Nanobody mutations against an MmcQ/YjbR family DNA-binding protein

Target, from Candidatus Saccharibacteria: MSESEVRQLIAGYDGVVLDDRSTPELAIYSIKGQVMAVVHPGSQPVSIGLRCDPNLGELLRRQYESVSLESGLNKKRFINILLVGQLSDEEIKSQIRHAYEETNRLLTAGS

Starting nanobody (VHH), the binder: DVQLVESGGGLVQPGGSLRLSCAASESMSPFSIMAWYRQGPGEQRELVAVILGPQTKIYADSVKGRFTISRDNAKNMVYLLMSNLRPEDTAVYYCNRINRDPWGQGTQVTVSS

Computed backbone of the complex, before any changes:
Amino acid sequence: MSESEVRQLIAGYDGVVLDDRSTPELAIYSIKGQVMAVVHPGSQPVSIGLRCDPNLGELLRRQYESVSLESGLNKKRFINILLVGQLSDEEIKSQIRHAYEETNRLLTAGS
Amino acid sequence: DVQLVESGGGLVQPGGSLRLSCAASESMSPFSIMAWYRQGPGEQRELVAVILGPQTKIYADSVKGRFTISRDNAKNMVYLLMSNLRPEDTAVYYCNRINRDPWGQGTQVTVSS
């Protein structure tokens, strides 16, 4: 998937906005102020950070060299994925959906 | 709400095999992540197998090479094929959409030593 395709997919989820904290080097997508995803424009290869269940994230990082900790965010809650790495487009779409669901779960669980 | 019903557990000898089934009450997105968890006596529930998208399968180190997760979206089913079972695999097994309420009742797997 291209950077623009990933950004369109993320922004297509209900309630997701490009966050005001974004910079030209870091596109931040959030739901009601909670960060869901980040896109690293200009990284080589292009990478994204996604909110992820900590146990799932640990398994993904063990399985895939192209999945790592997201250094700019809470390392227990986010993974980094290279877009032209070991994950297929379908797997990346599944992780984006998971990020959306996890972010909403935190919003409904937190007061 | 998607209801998840686990079945197929039982008593087996070490080295034996079982196939667990998880029936979902309705169709889910092909991009839904599905997983098997297990909980041994006095232990916390642990994630043991994950299926990402249609075909990608990920396993905890303790079960890698012995367990296989699969799904049949047409039947709204997820499976866990367990082979070369060990006493340490004794647990209640649950399927889930990654730590999401509600949880099913699970299915008991007992591997006799």
């Amino acid at each position: 998937m291209s950077e623009s395709e990933v950004r369109q997919l993320i922004a297509g989820y209900d309630g997701v906005v490009l966050d005001d904290r974004s910079t030209p080097e870091l596109a931040i997508y959030s739901i009601k102020g909670q960060v869901m995803a980040v896109v690293h424009p200009g990284s080589q290869p292009v990478s994204i950070g996604l909110r992820c269940d900590p146990n799932l994230g640990e398994l993904l990082r063990r399985q895939y060299e192209s999945v790592s900790l997201e250094s700019g965010l809470n390392k227990k809650r986010f993974i980094n994925i290279l877009l032209v790495g070991q994950l297929s487009d379908e797997e990346i779409k599944s992780q984006i959906r998971h990020a959306y669901e996890e972010t909403n779960r935190l919003l409904t669980a937190g007061s | 709400d998607v209801q998840l019903v686990e079945s197929g557990g039982g008593l087996v000898q070490p080295g034996g095999s079982l196939r667990l089934s998880c029936a979902a009450s309705e169709s889910m997105s092909p991009f839904s992540i599905m997983a098997w968890y297990r909980q041994g006596p006095g232990e916390q529930r642990e994630l043991v197998a994950v299926i990402l998208g249609p075909q990608t399968k990920i396993y905890a180190d303790s079960v890698k090479g012995r367990f296989t997760i699969s799904r049949d979206n047409a039947k709204n089913m997820v499976y866990l094929l367990m082979s070369n079972l060990r006493p340490e695999d004794t647990a209640v097994y649950y399927c889930n959409r990654i730590n999401r309420d509600p949880w099913g009742q699970g299915t008991q797997v007992t591997v006799s030593s």

The target site combines helical residues (Asn55, Leu56, Leu59, Leu60, Arg62, Gln63, Glu91, Ser94, Gln95, His98, Glu101, Arg105) with loop residues (Asp53, Tyr64, Gln86, Leu87, Ser88). Numbering runs sequentially along each chain, without an antibody scheme. All structures and outcomes here are computed by a structure prediction model, not measured, and real binding may differ. Each design mutates the incumbent, the best binder so far, and is compared with it.

1. What does p.Ile58Tyr/p.Tyr59Ile do in CDR2? Result: Predicted affinity decreases sharply, and the starting design stays. Binder Ile58 rests against target Leu59, Leu60 and Gln63, while binder Tyr59 only grazes Leu59. The mutant cannot be placed reliably on the target. A tyrosine ring may fit this leucine patch poorly, but either mutation could be responsible.

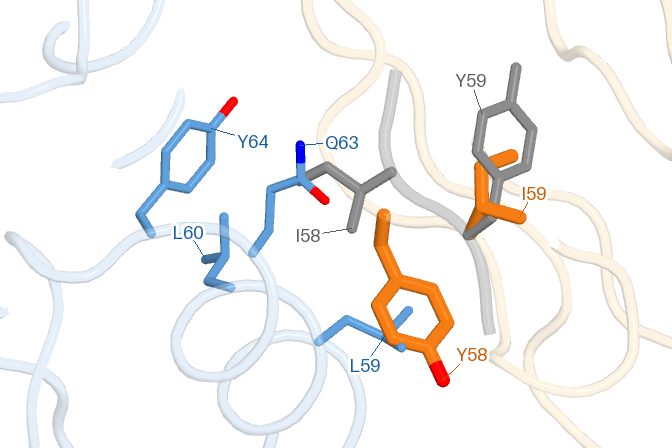
Mutations p.Ile58Tyr/p.Tyr59Ile overlaid on the earlier pose near target Leu59, Leu60, Gln63 and Tyr64, with old side chains gray, new ones orange and target residues blue. Dashes in these pictures mark polar contacts in a single prediction; the text follows the consensus of the predictions, so the two can differ.

2. How does p.Thr56Ala in CDR2 fare? Result: The modelled interaction gets stronger, making this the incumbent. Binder Thr56 hydrogen-bonds to target Glu91 and packs against it; alanine keeps the packing and bonds through its backbone. Binder Leu52 gains contact with target Gln95, and binder Lys57 forms a backbone hydrogen bond to target Gln63. The hydroxyl appears dispensable, and the loop may settle better without it.

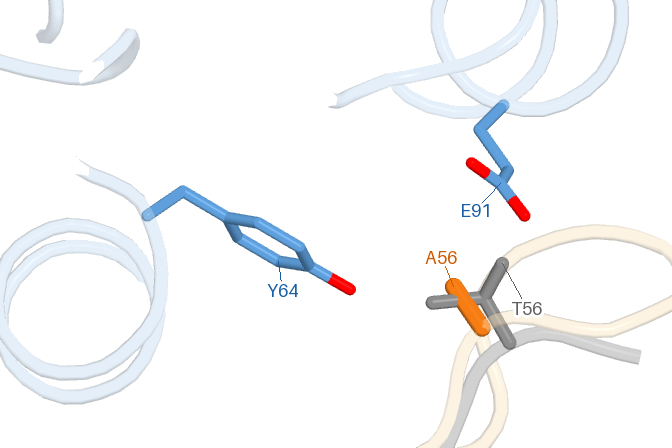
Mutation p.Thr56Ala beside target Tyr64 and Glu91.

3. What follows from p.Leu52Ala in CDR2? Result: It is predicted to be very harmful and is dropped. Binder Leu52 lies against target Glu91, Ser94 and Gln95, and with alanine no dependable binding arrangement emerges. A methyl group probably leaves too much space unfilled along this helix.

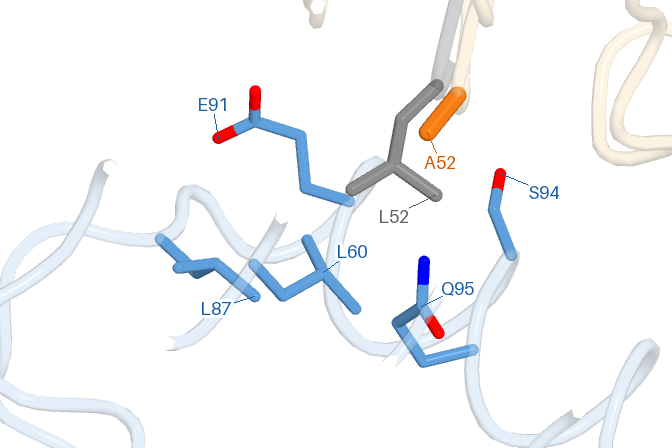
Mutation p.Leu52Ala near target Leu60, Glu91, Ser94 and Gln95.

4. What about p.Phe31Gly/p.Leu52Ile, in CDR1 and CDR2? Result: Predicted affinity is about unchanged, so the incumbent stays. Binder Gly31 loses the phenylalanine's packing with target Glu90, Lys93 and Ser94 but keeps the backbone hydrogen bond to Ser94. Binder Ile52 retains only the Glu91 packing. Binder Ile33 picks up target Gln95, while binder Pro54 leaves Glu90. The aromatic ring seems unnecessary, and isoleucine may supply enough bulk at 52.

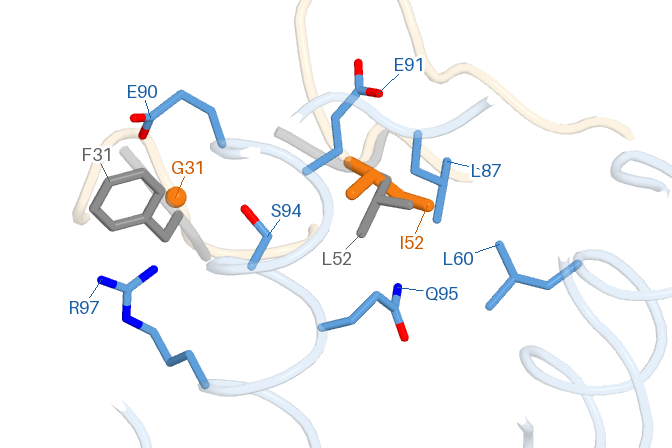
Mutations p.Phe31Gly/p.Leu52Ile near target Glu90, Glu91, Ser94 and Gln95.

5. How does p.Phe31Glu/p.Leu52Ser/p.Ala56Lys/p.Tyr59Trp compare? Result: It greatly underperforms in silico and is discarded. The model finds no convincing complex. Binder Ser52 removes bulk, as alanine did, and Glu31 puts a negative charge where phenylalanine met target Glu90. Both are plausible causes, though the larger side chains at binder 56 and 59 cannot be cleared.

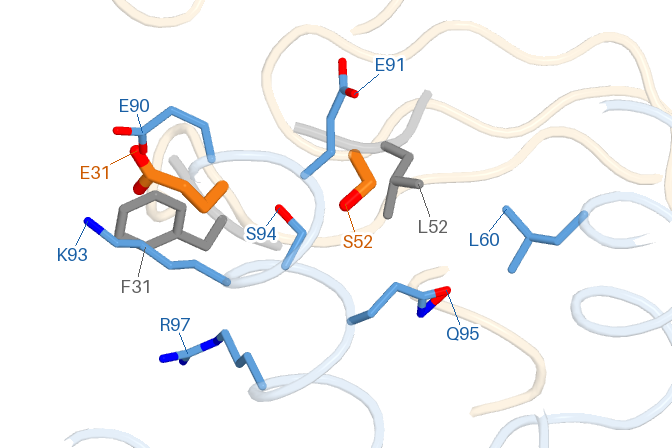
Mutations p.Phe31Glu/p.Leu52Ser superimposed on the earlier pose near target Glu90, Glu91, Lys93 and Ser94.

6. What is the effect of p.Ala56His/p.Ile58His in CDR2? Result: The pair is expected to reduce affinity greatly and is not kept. In the incumbent, binder Ala56 meets target Glu91, and binder Ile58 contacts target Leu59, Leu60, Gln63 and Tyr64. The mutant's position is uncertain. A polar ring may suit the largely hydrophobic patch at 58 poorly, although neither histidine is tested alone.

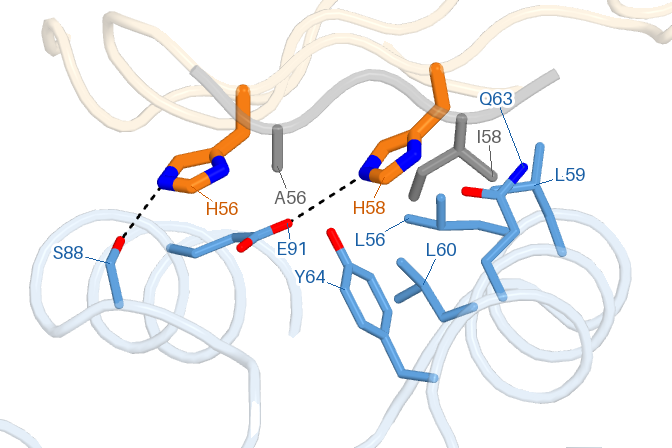
Mutations p.Ala56His/p.Ile58His near target Leu59, Leu60, Tyr64 and Glu91.

7. What happens with p.Phe31Leu/p.Ile58Leu? Result: Predicted affinity increases, and both mutations carry forward. Binder Leu31 keeps its packing with target Lys93 and Ser94 and its backbone bond to Ser94, although it and binder Pro54 lose Glu90. Binder Leu58 meets the same four target residues as isoleucine, preserving the hydrophobic match. These contacts do not explain the gain or assign it to either mutation.

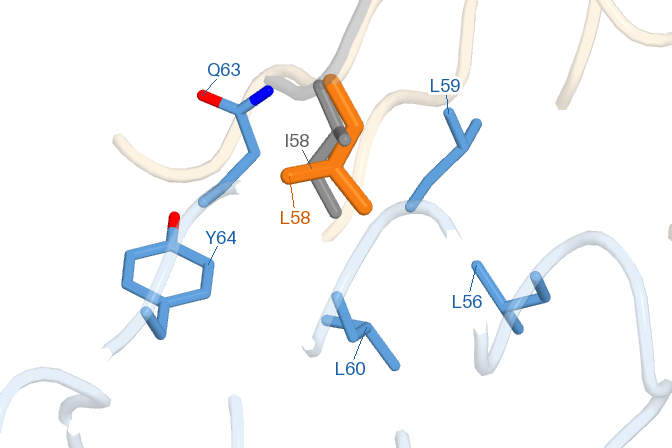
Mutation p.Ile58Leu beside target Leu59, Leu60, Gln63 and Tyr64.

8. How does p.Val50Ile/p.Ile98Ser, in CDR2 and CDR3, perform? Result: The modelled interaction gets much weaker, and the incumbent stands. Binder Val50 touches target Leu56, and binder Ile98 lies against target Asp53 and His98. No reliable placement is found for the mutant. Crowding at 50 or lost nonpolar surface at 98 could account for this.

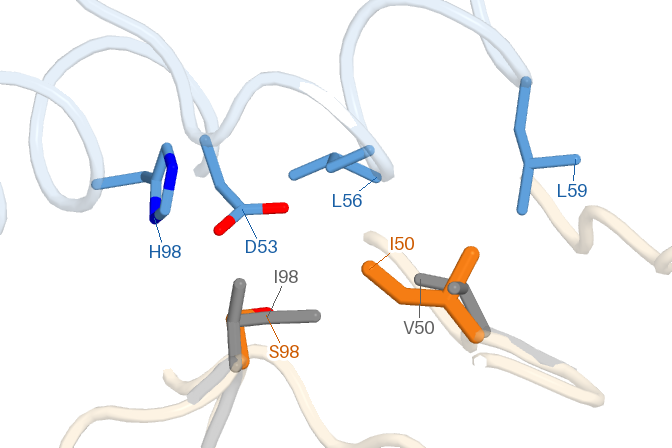
Mutations p.Val50Ile/p.Ile98Ser laid over the earlier pose near target Asp53, Leu56 and His98.

9. What does p.Ser29Arg/p.Asn99Gly, in CDR1 and CDR3, do? Result: It underperforms in silico and is set aside. Both original residues make only glancing contact. Binder Gly99 gains a backbone hydrogen bond to target Arg105, and binder Ile33 and Pro54 gain packing with target Leu56 and Glu90, respectively. However, binder Arg29 sits near target Arg97, and repulsion between the positive charges may outweigh those gains.

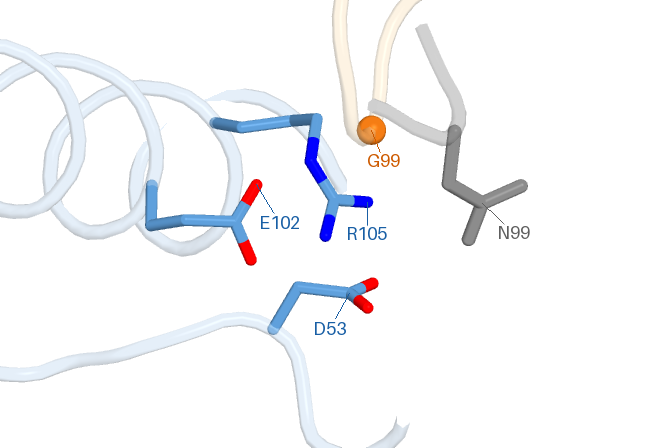
Mutation p.Asn99Gly near target Asp53, Glu102 and Arg105.

10. What comes of p.Ser32Tyr/p.Gly53Asp/p.Leu58Thr/p.Ile98Val, spanning all three CDRs? Result: Predicted affinity decreases steeply, and nothing is kept. The complex cannot be modelled with confidence. Binder Thr58 and Val98 shrink two packing side chains, Asp53 adds negative charge near target Glu91, and Tyr32 adds bulk near target Arg97. Any of these might contribute.

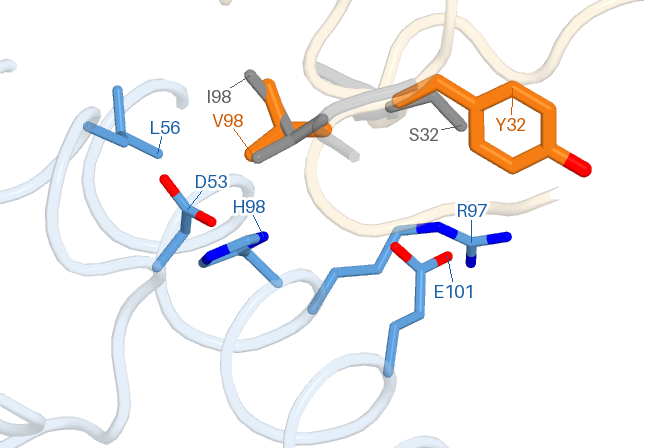
Mutations p.Ser32Tyr/p.Ile98Val overlaid on the earlier pose near target Asp53, Arg97, His98 and Glu101.

11. How does p.Pro30Ile/p.Leu52Ile/p.Gln55Arg/p.Ala56Ile, in CDR1 and CDR2, fare? Result: It outperforms in silico and becomes the incumbent. Where binder Gln55 only brushed target Glu91, Arg55 forms a salt bridge with it and hydrogen-bonds to the target Gln86 backbone. Binder Ile56 loses the backbone bond to Glu91 but packs against Glu91 and Tyr64, while binder Leu58 releases Tyr64. Binder Ile52 makes only light contacts, and position 30 still makes no steady ones. The charge pairing and new packing plausibly help, but no mutation is isolated.

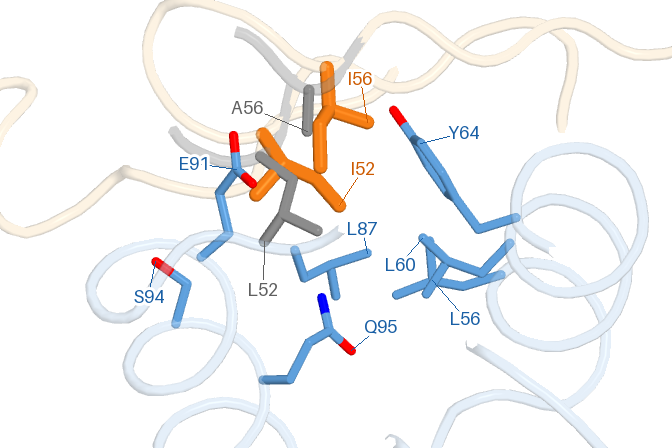
Mutations p.Leu52Ile/p.Ala56Ile near target Leu60, Tyr64, Glu91 and Gln95.

12. What about p.Ser32Asp/p.Ile33Leu/p.Val50Lys/p.Ile98Val? Result: The combination is predicted to be very harmful and is dropped. In the incumbent, binder Ser32 skims target Ser94, Ile33 meets target Ser94 and His98, Val50 meets target Leu56, and Ile98 meets target Asp53, Leu56 and His98. The mutant has no trustworthy placement. A charged lysine facing Leu56 is one likely problem among several.

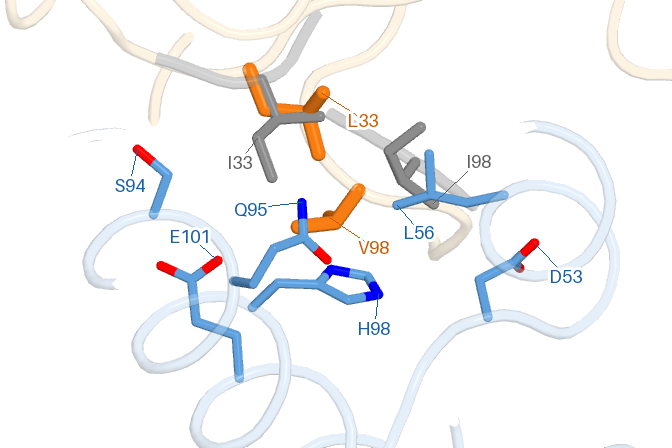
Mutations p.Ile33Leu/p.Ile98Val superimposed on the earlier pose near target Asp53, Leu56, Ser94 and His98.

13. What is the effect of p.Ile33Gln in CDR1? Result: It is predicted to be harmless but no improvement, so isoleucine stays. Binder Gln33 trades packing with target Ser94 and His98 for hydrogen bonds to Gln95 and Ser94, including the Ser94 backbone. These bonds apparently compensate for the lost packing, which suits a polar stretch of helix.

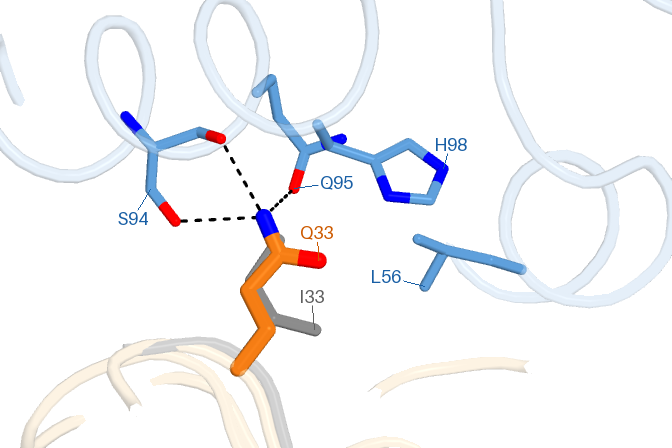
Mutation p.Ile33Gln beside target Ser94, Gln95 and His98.

14. What happens with p.Lys57Arg/p.Asn99Gly/p.Arg100Ala/p.Asp101Glu, in CDR2 and CDR3? Result: The modelled interaction gets weaker, and the incumbent remains. Binder position 57 loses its backbone bond to target Gln63, and Ala100 gives up arginine's contact with target Glu101. Binder Gly99 touches only lightly, and position 101 still has no steady partner. The two losses may outweigh new packing between binder Ile33 and target Leu56.

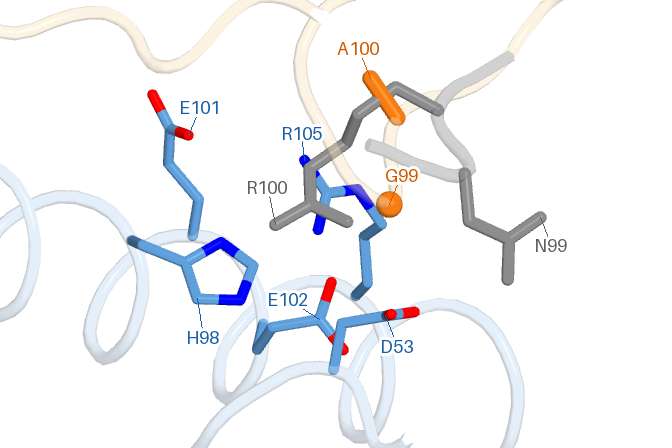
Mutations p.Asn99Gly/p.Arg100Ala near target Asp53, Glu101 and Arg105.

15. How does p.Ile33Val/p.Arg100Ser compare? Result: It is expected to reduce affinity and is not kept. Binder Val33 loses target His98 and only grazes Leu56, Ser94 and Gln95, while binder Ser100 no longer reaches target Glu101. Binder Asn99 gains a hydrogen bond to target Asp53 and packing with Arg105, apparently too little to offset the two shortened side chains.

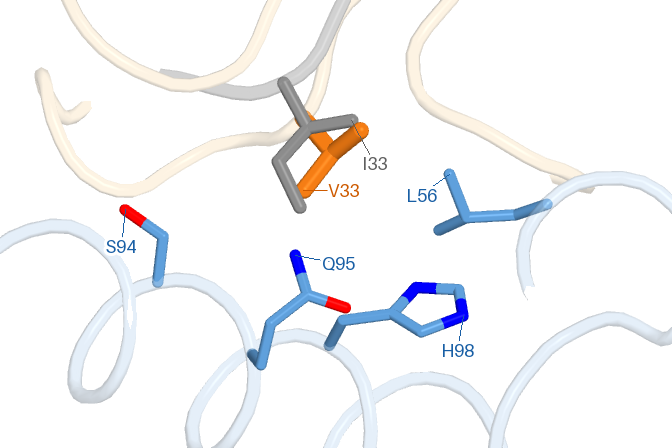
Mutation p.Ile33Val near target Leu56, Ser94, Gln95 and His98.

16. What does p.Ile56Leu in CDR2 do? Result: Predicted affinity decreases, so isoleucine stays. Binder Leu56 still lies against target Tyr64 and Glu91, and binder Ile52 gains Glu91 packing. However, binder Arg55 loses its bond to the target Gln86 backbone. The different branching may shift this neighboring arginine.

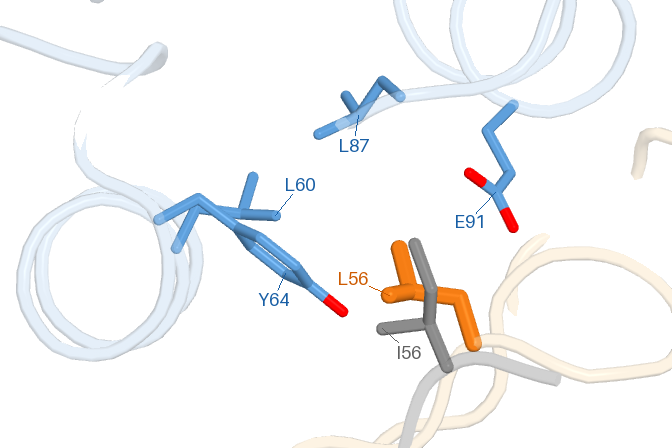
Mutation p.Ile56Leu near target Leu60, Tyr64, Leu87 and Glu91.

17. What follows from p.Ser32Gly/p.Arg55Ile? Result: The modelled interaction gets far weaker, and the pair is discarded. Binder position 32 skims target Ser94 either way. Binder Ile55 can form neither the salt bridge to target Glu91 nor the bond to Gln86, although binder Ile56 gains target Leu87. Losing arginine's polar contacts is the likelier cause, but glycine could also loosen CDR1.

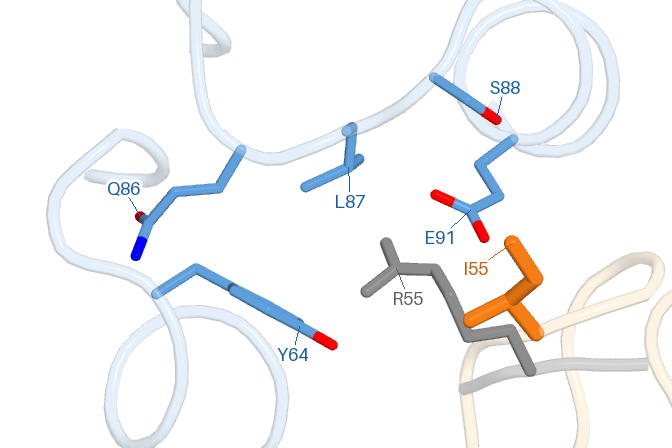
Mutation p.Arg55Ile near target Gln86, Leu87, Ser88 and Glu91.

18. How does p.Ser32Asn in CDR1 perform? Result: It performs about the same in silico, and the incumbent stays. Binder Asn32 exchanges faint contact with target Ser94 for faint contact with target Arg97 and Glu101. Binder Ile52 and Ile56 gain packing with target Glu91 and Leu87, respectively, without a predicted benefit. Either small polar residue seems acceptable at this edge.

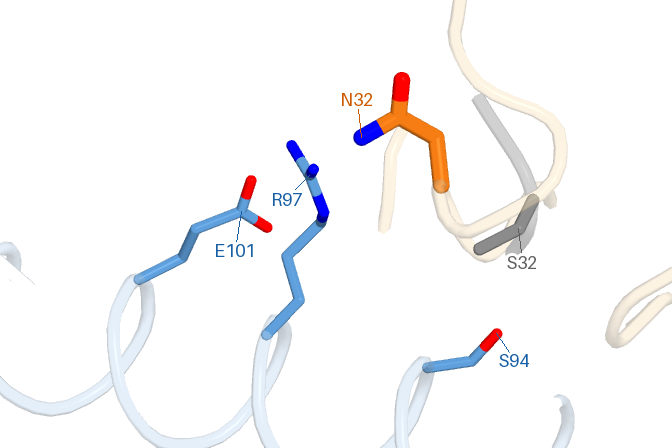
Mutation p.Ser32Asn near target Ser94, Arg97 and Glu101.

19. What comes of p.Ile33Leu/p.Val50Ile/p.Asn99Leu/p.Arg100Met? Result: It greatly underperforms in silico and is dropped. Binder Leu33 keeps target His98 but loses Ser94, and binder framework Leu47 loses target Leu59. Binder Ile50 still meets target Leu56, and Leu99 remains peripheral. Binder Met100 touches target Glu101 but offers no complementary charge. These modest changes do not fully explain so large a decline.

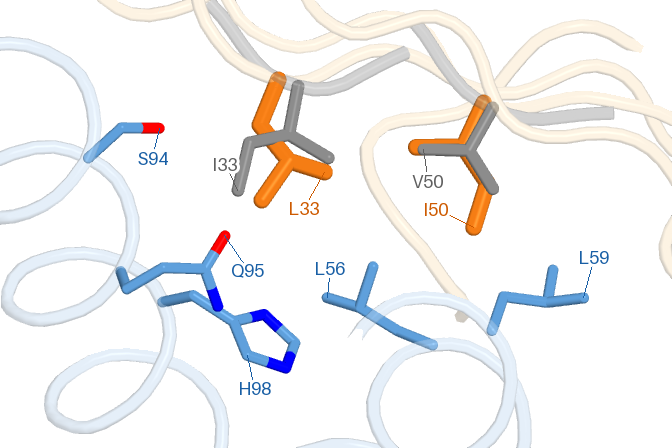
Mutations p.Ile33Leu/p.Val50Ile near target Leu56, Leu59, Ser94 and His98.

The best binder is design 11, which includes the changes accumulated from designs 2 and 7. Relative to the start it carries p.Pro30Ile/p.Phe31Leu/p.Leu52Ile/p.Gln55Arg/p.Thr56Ile/p.Ile58Leu. Its interface is modelled with confidence, and its predicted affinity is far higher.

Final sequence: DVQLVESGGGLVQPGGSLRLSCAASESMSILSIMAWYRQGPGEQRELVAVIIGPRIKLYADSVKGRFTISRDNAKNMVYLLMSNLRPEDTAVYYCNRINRDPWGQGTQVTVSS

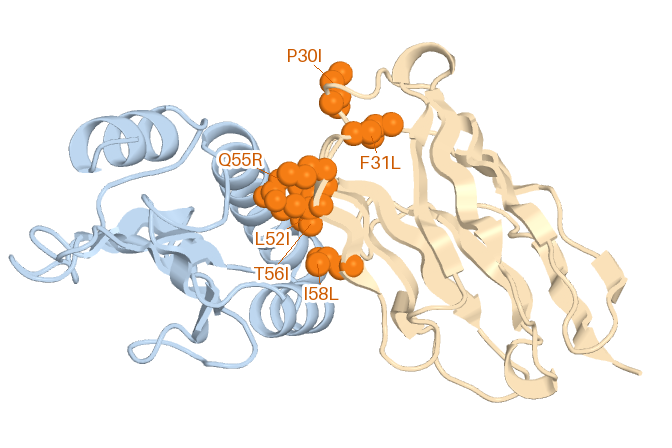
The whole final complex, with the target pale blue, the binder pale orange and side chains that differ from the start as orange spheres.

The predictions favor aliphatic side chains over the target's leucine patch: binder Leu47 and Leu58 against target Leu59, and binder Val50 and Ile98 against target Leu56. Around target Glu91, they favor binder Arg55 for its charge and its bond to Gln86, with Ile56 rather than leucine beside it, and leucine or isoleucine at 52. Binder 33 can meet target Ser94 through either isoleucine's packing or glutamine's hydrogen bonds, and position 31 appears tolerant in size.

Polar contacts complete the modelled interface. The binder Lys57 backbone bonds to target Gln63, and binder Arg100 lies against target Glu101. Binder Asp61 and Arg97, neither of which is mutated, form salt bridges with target Arg62 and Glu101, respectively.

The clearest change to avoid is shrinking binder 52 to alanine. On evidence from combined mutations only, the predictions also disfavor rings or polar residues at 58, larger residues at 50, smaller ones at 98, removal of Arg55 or Arg100, and a positive charge at 29 near target Arg97.